Engineer: The target is an Rrf2 family transcriptional regulator from Planctomycetota: MLVSARVHYASIALAELARCQSNVAPVAVREITAKHDIPGPFLVQILQALRSAGWVQSIRGSQGGYRLIADPAELTLLEIADAIGCAETSCGKENGPDQKTLLERELQGTWDRASDAWRRVLGGITLAEIVERASADDGTMFYI

The starting nanobody, numbered sequentially along its chain, is: EVQLVESGGGLVQAGGSLRLSCVASGIGATLKQNAWYRQPPGNERDWVATIGKERINYADSVKGRFTVSRDNAKNTLYLQMNSLEPEDTATYYCWDFKRRIWGQGTLVTVSS

Folding the sequences together gives this model.
Amino acid sequence: MLVSARVHYASIALAELARCQSNVAPVAVREITAKHDIPGPFLVQILQALRSAGWVQSIRGSQGGYRLIADPAELTLLEIADAIGCAETSCGKENGPDQKTLLERELQGTWDRASDAWRRVLGGITLAEIVERASADDGTMFYI
Amino acid sequence: EVQLVESGGGLVQAGGSLRLSCVASGIGATLKQNAWYRQPPGNERDWVATIGKERINYADSVKGRFTVSRDNAKNTLYLQMNSLEPEDTATYYCWDFKRRIWGQGTLVTVSS
Repeated sequence: MLVSARVHYASIALAELARCQSNVAPVAVREITAKHDIPGPFLVQILQALRSAGWVQSIRGSQGGYRLIADPAELTLLEIADAIGCAETSCGKENGPDQKTLLERELQGTWDRASDAWRRVLGGITLAEIVERASADDGTMFYI
Repeated sequence: EVQLVESGGGLVQAGGSLRLSCVASGIGATLKQNAWYRQPPGNERDWVATIGKERINYADSVKGRFTVSRDNAKNTLYLQMNSLEPEDTATYYCWDFKRRIWGQGTLVTVSS
């Protein structure tokens, strides 16, 4: 509802690429699908979108895969959601050929405030912060 | 409202050096995450280097020869290109990740 499966898996893919050290070998699609149980064709579509956004580079060949070229400290969850979450057929936006009744205006105002809050939250969180928190939790929750 | 303008391109002999600049102008023209791309004649744009807050990444073909840097006081992105080869001939573009805008490009020609 608030975050589509497409945005969710795109964020996971970017986070996995960000865990790699600089100059590490590319990450193969199957490494991500196996770890996070993502359908391969869906992840390939997502990686193409991430490449189009300029955040990843594809590497060809049997040793190929994907590499993060953006700095995760400068990439927010909001940017991921904005670039990835608007599927071509579902971004109808506020199509307002219909005149709004008073009730519709009041509801739209409420939805706008919720959207603004959602955007403020995601715009304040970087990919680097997510990766760091996940790594710290793994260490803290050692046998749990 | 923000514009990117590349400069510093030109003709240089193989083995030579060249420094490109990309100046961001306009209200709020702060640079945070930026990249250099290049488009060889008749080919697609290829990624060259990215500079963010904590990381700098280079394409394998330019590692050790090219250095990206940024002067935030001048809102200017730089690309120092050393040991140039004819294969480096291309129009070089700067890219702003936050604003998703391109500069207009500057041509670099490396003669044998």

Analyst: All structures and binding changes here come from computational predictions, with nothing measured.

Engineer: Does T50S make this a better or a worse binder?

Analyst: Neither; predicted binding stays comparable, so the starting design remains the reference. In CDR2, Thr50 hydrogen-bonds to the backbone of the target's Ile69 and rests against that residue. Serine keeps the bond but loses the packing, suggesting that threonine's methyl group adds little. The binder's Lys98 also loses its salt bridge to the target's Glu74.

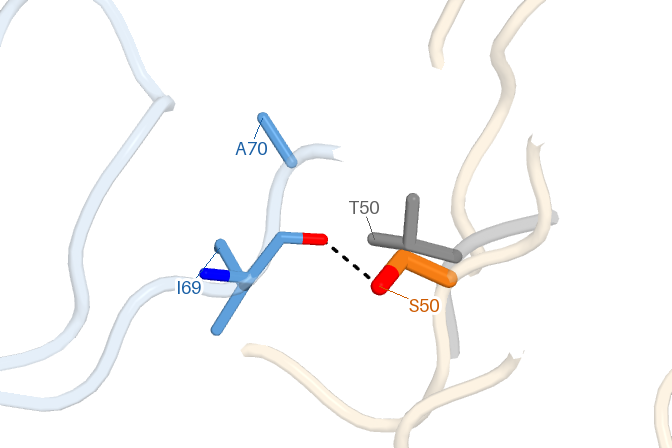
T50S beside target Ile69 and Ala70, with the old side chain gray, the new one orange and target residues blue. Dashes in these pictures mark polar contacts in a single prediction; only those that persist from model to model count as bonds in the text.

Engineer: Compare T50V+G52Q with the reference: which binds more tightly?

Analyst: The reference is predicted to, by far, and the variant has no reliable placement. Valine lacks the hydroxyl that can bond to target Ile69. Glutamine adds bulk in CDR2 where Gly52 only grazes target Asp71. Either could be responsible.

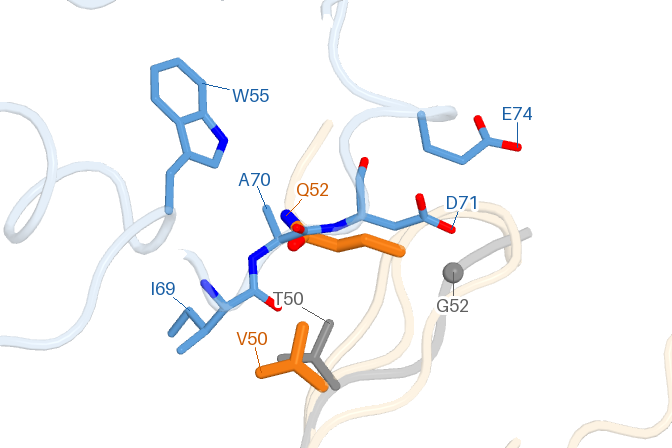
T50V+G52Q laid onto the earlier pose, near target Trp55, Ile69 and Asp71.

Engineer: Where does F97M stand relative to the reference?

Analyst: Ahead in predicted binding, and it becomes the new reference. Phe97 in CDR3 lies against the target's Gly54 and Trp55, while methionine touches Trp55 and Ala70. Its flexible, nonpolar chain may fit this patch more easily.

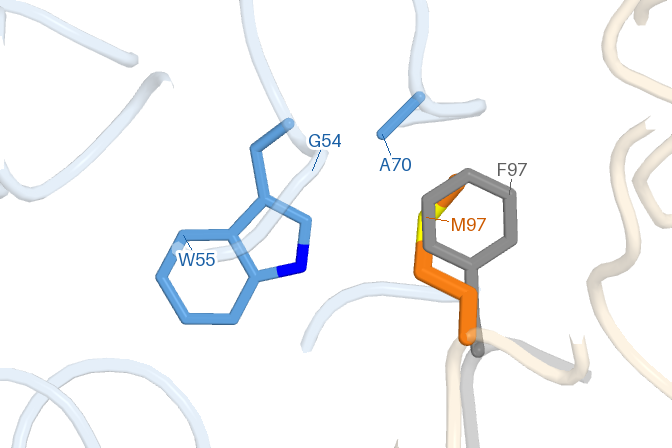
F97M with target Gly54, Trp55 and Ala70.

Engineer: What does N57L+M97F do to the strength of the complex?

Analyst: It strengthens the modelled complex and is carried forward. In CDR2, Asn57 hydrogen-bonds to the backbone of target Ile69; leucine trades that for packing against Ile69 and Gln21. The restored Phe97 touches Trp55 and Ala70, as methionine does. This variant differs from the start only by N57L, so leucine accounts for the net gain, probably by covering Ile69's hydrophobic side chain.

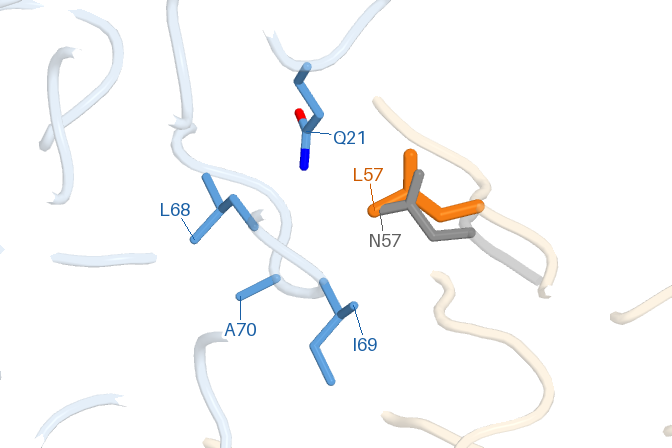
N57L with target Gln21, Leu68, Ile69 and Ala70.

Engineer: Is the binder better or worse with K32S?

Analyst: Worse, by prediction, so the reference keeps Lys32. Both lysine and serine at this CDR1 position only brush the target's Glu74, but their neighbours change. The binder's Gln33 loses its hydrogen bond to Glu74's backbone, and Lys98 loses its packing and salt bridge there, although Lys53 gains a backbone bond. Lys32 may help indirectly, through its charge or by shaping the loop.

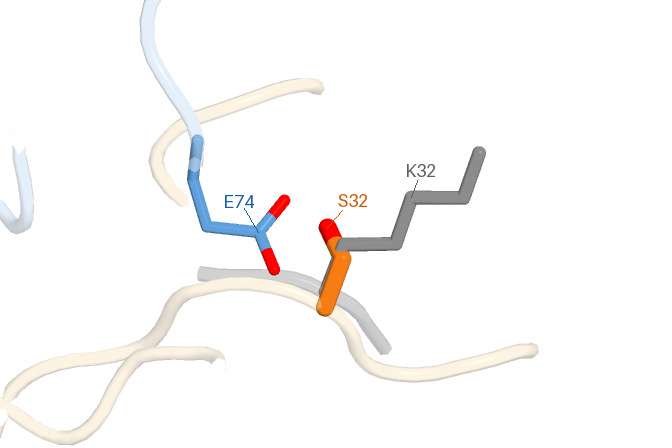
K32S near target Glu74.

Engineer: Which binds more tightly, Q33Y or the reference?

Analyst: The reference, by a wide predicted margin. Gln33 in CDR1 nestles against the target's Ala70, Asp71 and Glu74, hydrogen-bonding to the backbones of Asp71 and Glu74. With tyrosine, no dependable binding arrangement emerges. The ring is probably too bulky and cannot reproduce the amide's bonds.

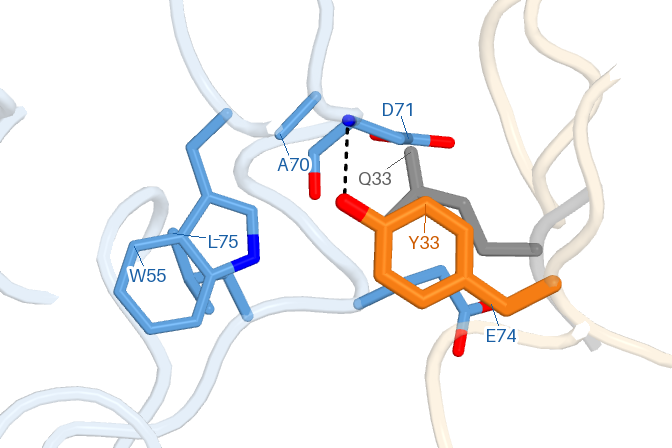
Q33Y with target Ala70, Asp71, Glu74 and Leu75.

Engineer: How does L57S rank against the reference?

Analyst: Far behind in predicted binding. Leucine sits snugly on the target's Gln21 and Ile69, whereas serine hardly reaches them. The binder's Arg55 picks up contact with Gln21, but that apparently cannot replace the lost nonpolar surface.

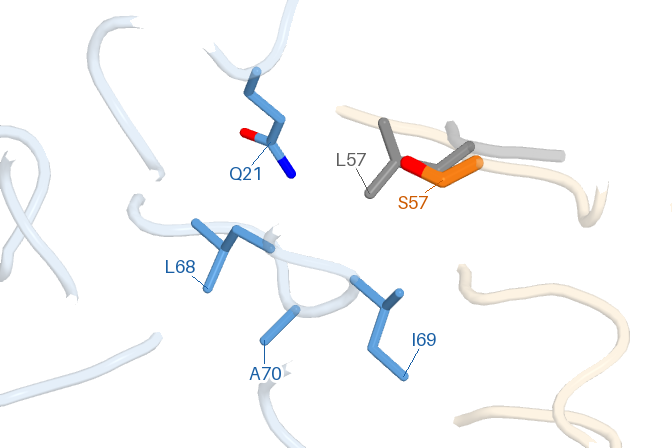
L57S with target Gln21, Leu68, Ile69 and Ala70.

Engineer: How does Q33E+E54L affect the strength of the complex?

Analyst: It weakens the computed complex greatly, and the binder docks differently. In the reference, Glu54 of CDR2 bonds through its backbone to target Asp71 and touches Ala73 and Ile144. Leu54 instead meets Asp82 and Ala83. Glu33 gives up glutamine's backbone bonds and ends up near the target's Glu79 and Asp82, which share its charge. Repulsion from this acidic surface is plausible, but the two substitutions cannot be separated.

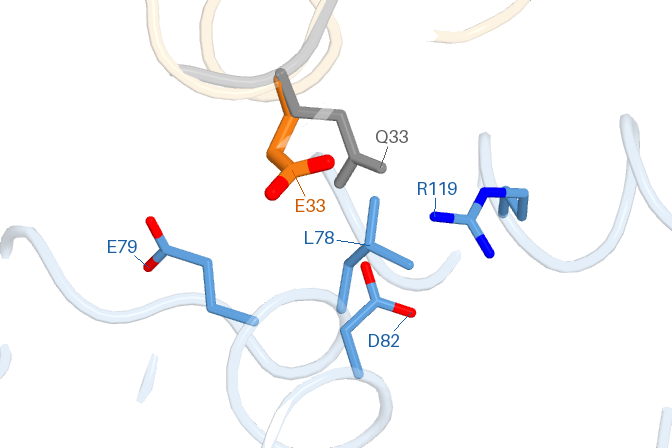
Q33E with the old binder laid onto the new pose, near target Leu78, Glu79, Asp82 and Arg119.

Engineer: Does G52L+R55I give a better or a worse binder?

Analyst: A much worse one in the prediction, with no trustworthy docked position. In CDR2, Arg55 lies against target Asp71, bonds to it through its own backbone, and hydrogen-bonds to Tyr143's backbone. Isoleucine has no polar side chain to offer. Leucine may also crowd the spot where Gly52 skims Asp71 and Glu74. Both variants that replace this glycine fare badly, though each carries another substitution.

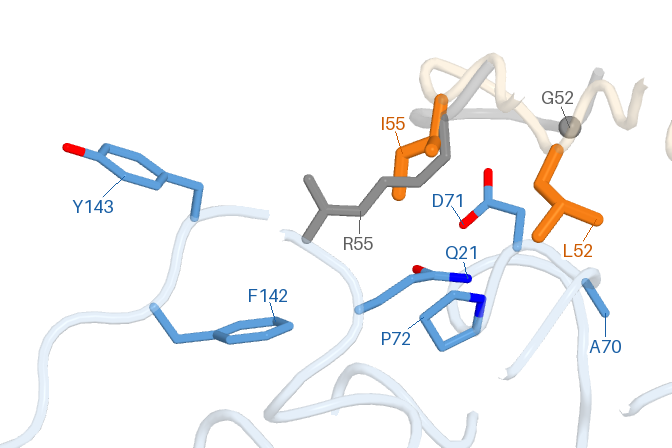
G52L+R55I laid onto the earlier pose, near target Asp71, Pro72 and Tyr143.

Engineer: Between L57G and the reference, which binds more tightly?

Analyst: The reference is expected to, by a long way. Glycine removes the whole side chain that covers the target's Gln21 and Ile69, and the variant cannot be placed with confidence. Lost packing is the likely cause, perhaps along with a looser backbone.

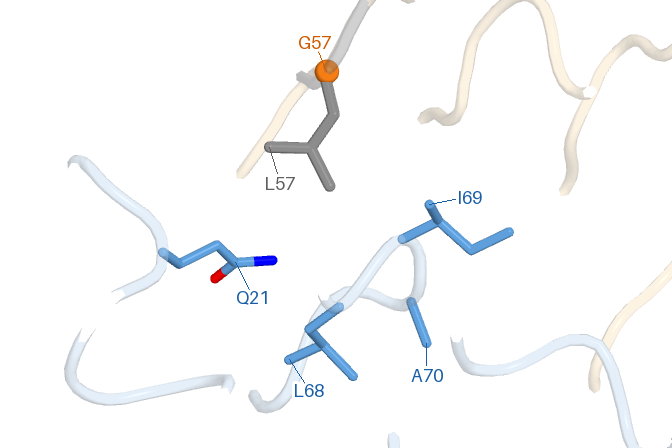
L57G with target Gln21, Leu68, Ile69 and Ala70.

Engineer: Where does K98R fall relative to the reference?

Analyst: Behind it in modelled binding. Lys98 in CDR3 packs against the target's Glu74 and Glu79, forms salt bridges with both, and hydrogen-bonds to Glu74's backbone. Arginine keeps the charge but makes only glancing contact with Glu79. Its broad, flat tip seems to fit less well than lysine's compact amine.

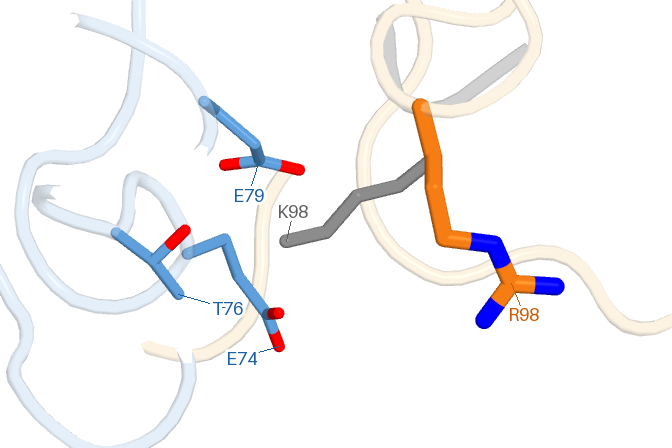
K98R with target Glu74, Thr76 and Glu79.

Engineer: What happens to the strength of the complex with E54R+L57K?

Analyst: Predicted strength drops sharply, and no convincing complex forms in the model. Arginine reverses the charge of a residue touching the target's Ala73 and Ile144, while lysine puts a charge where leucine covers Ile69. The latter would fit the pattern at position 57, but neither is isolated here.

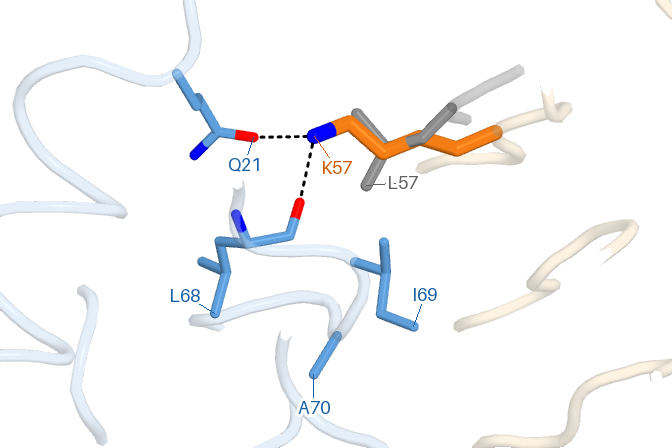
L57K with target Gln21, Leu68, Ile69 and Ala70.

Engineer: Does Q33K make the binder better or worse?

Analyst: Far worse, according to the prediction, and its placement is uncertain. A positive charge might seem suited to the target's Asp71 and Glu74, but Gln33 bonds to their backbones. Its amide can both donate and accept hydrogen bonds, whereas lysine is longer and can only donate. Precise fit appears to matter more than charge here.

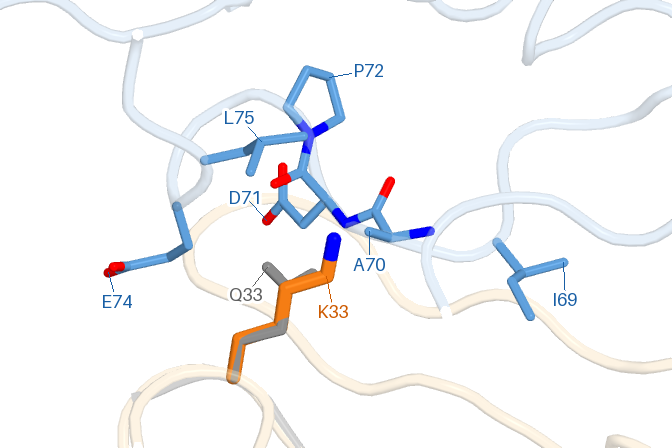
Q33K laid onto the earlier pose, near target Ala70, Asp71 and Glu74.

Engineer: Set L57V+K98F against the reference: which holds the target more tightly?

Analyst: The reference, with a large computed lead; the variant finds no credible binding position. Valine is nonpolar but shorter than leucine, so it may fall short of target Gln21 and Ile69. Phenylalanine cannot form Lys98's salt bridges to Glu74 and Glu79. How the damage divides between them is unclear.

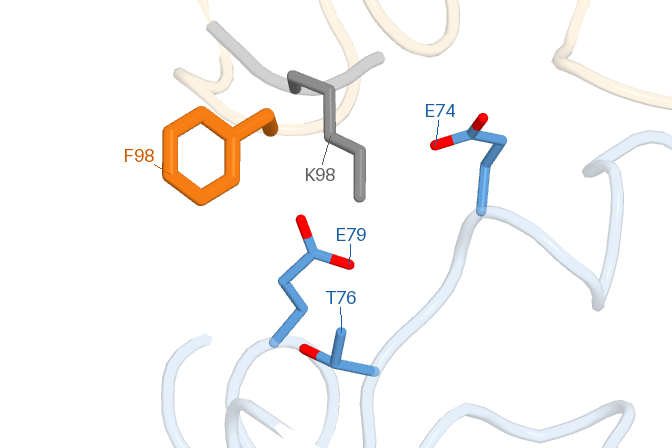
K98F with target Glu74, Thr76 and Glu79.

Engineer: Where does E54K+L57N stand against the reference?

Analyst: Far behind in expected binding. Lys54 keeps the backbone bond to target Asp71 and the contact with Ala73, but loses Ile144. Asn57, the starting residue, only skims Gln21, Leu68 and Ile69. In CDR3, Phe97 shifts from target Ala70 toward Gly54, and Lys98 stops packing against Glu74. Undoing the helpful leucine probably explains much of this, leaving the cost of E54K unknown.

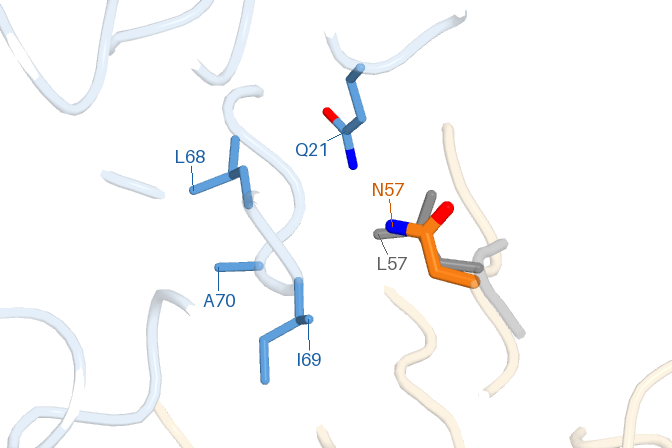
L57N with target Gln21, Leu68, Ile69 and Ala70.

Engineer: What effect does T30S+F97Y have on the strength of the complex?

Analyst: Nothing notable is predicted, so the reference stays. Position 30 in CDR1 has no lasting target contact with either residue. Tyr97 keeps phenylalanine's contacts with target Trp55 and Ala70, and adds packing and a hydrogen bond to Gly54's backbone. The binder's Arg55 gains contact with Gln21, while Lys98 loses its packing on Glu74. The gains and losses may cancel.

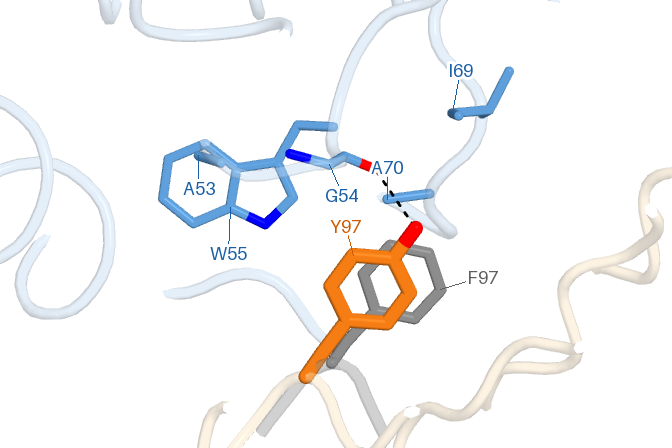
F97Y with target Gly54, Trp55, Ile69 and Ala70.

Engineer: Which design is best overall?

Analyst: The one from the N57L+M97F step, which differs from the start only by N57L. It is predicted to bind far better than the start, with moderate confidence in its interface. Its sequence is: EVQLVESGGGLVQAGGSLRLSCVASGIGATLKQNAWYRQPPGNERDWVATIGKERILYADSVKGRFTVSRDNAKNTLYLQMNSLEPEDTATYYCWDFKRRIWGQGTLVTVSS

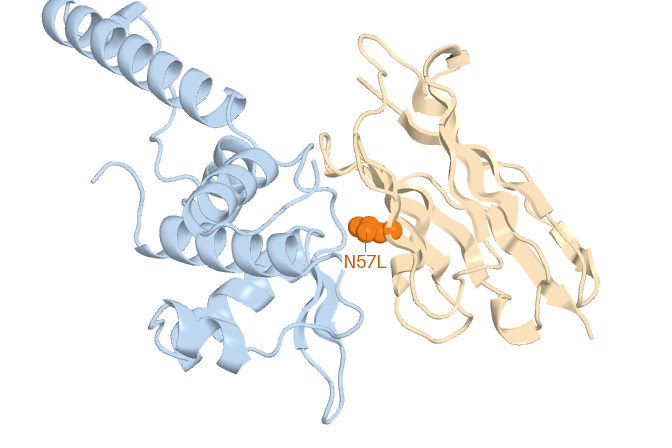
The whole final complex, with the target pale blue, the binder pale orange and the N57L side chain as orange spheres.

Engineer: What does this target want from a binder?

Analyst: The predictions favor a binder fitted closely to the target's loop from Ile69 to Glu74. The clearest preferences are leucine at binder position 57 to cover Ile69 and Gln21, glutamine at 33 to bond with the loop's backbone, and lysine at 98 to pair with Glu74 and Glu79. Lys32 appears to support those Glu74 contacts.

Position 50 accepts threonine or serine, both bonding to Ile69's backbone. Position 97 suits a sizeable, mostly nonpolar side chain against Trp55: phenylalanine, methionine or apparently tyrosine. The backbones of binder residues 53 to 55 hold target Asp71, while framework Trp47 touches Ile69 and Asp60 pairs with target Arg67.

The predictions argue against small or polar residues at 57, bulk or charge at 33, and even arginine at 98. Gly52, Glu54 and Arg55 seem worth keeping too, though that evidence comes only from paired substitutions.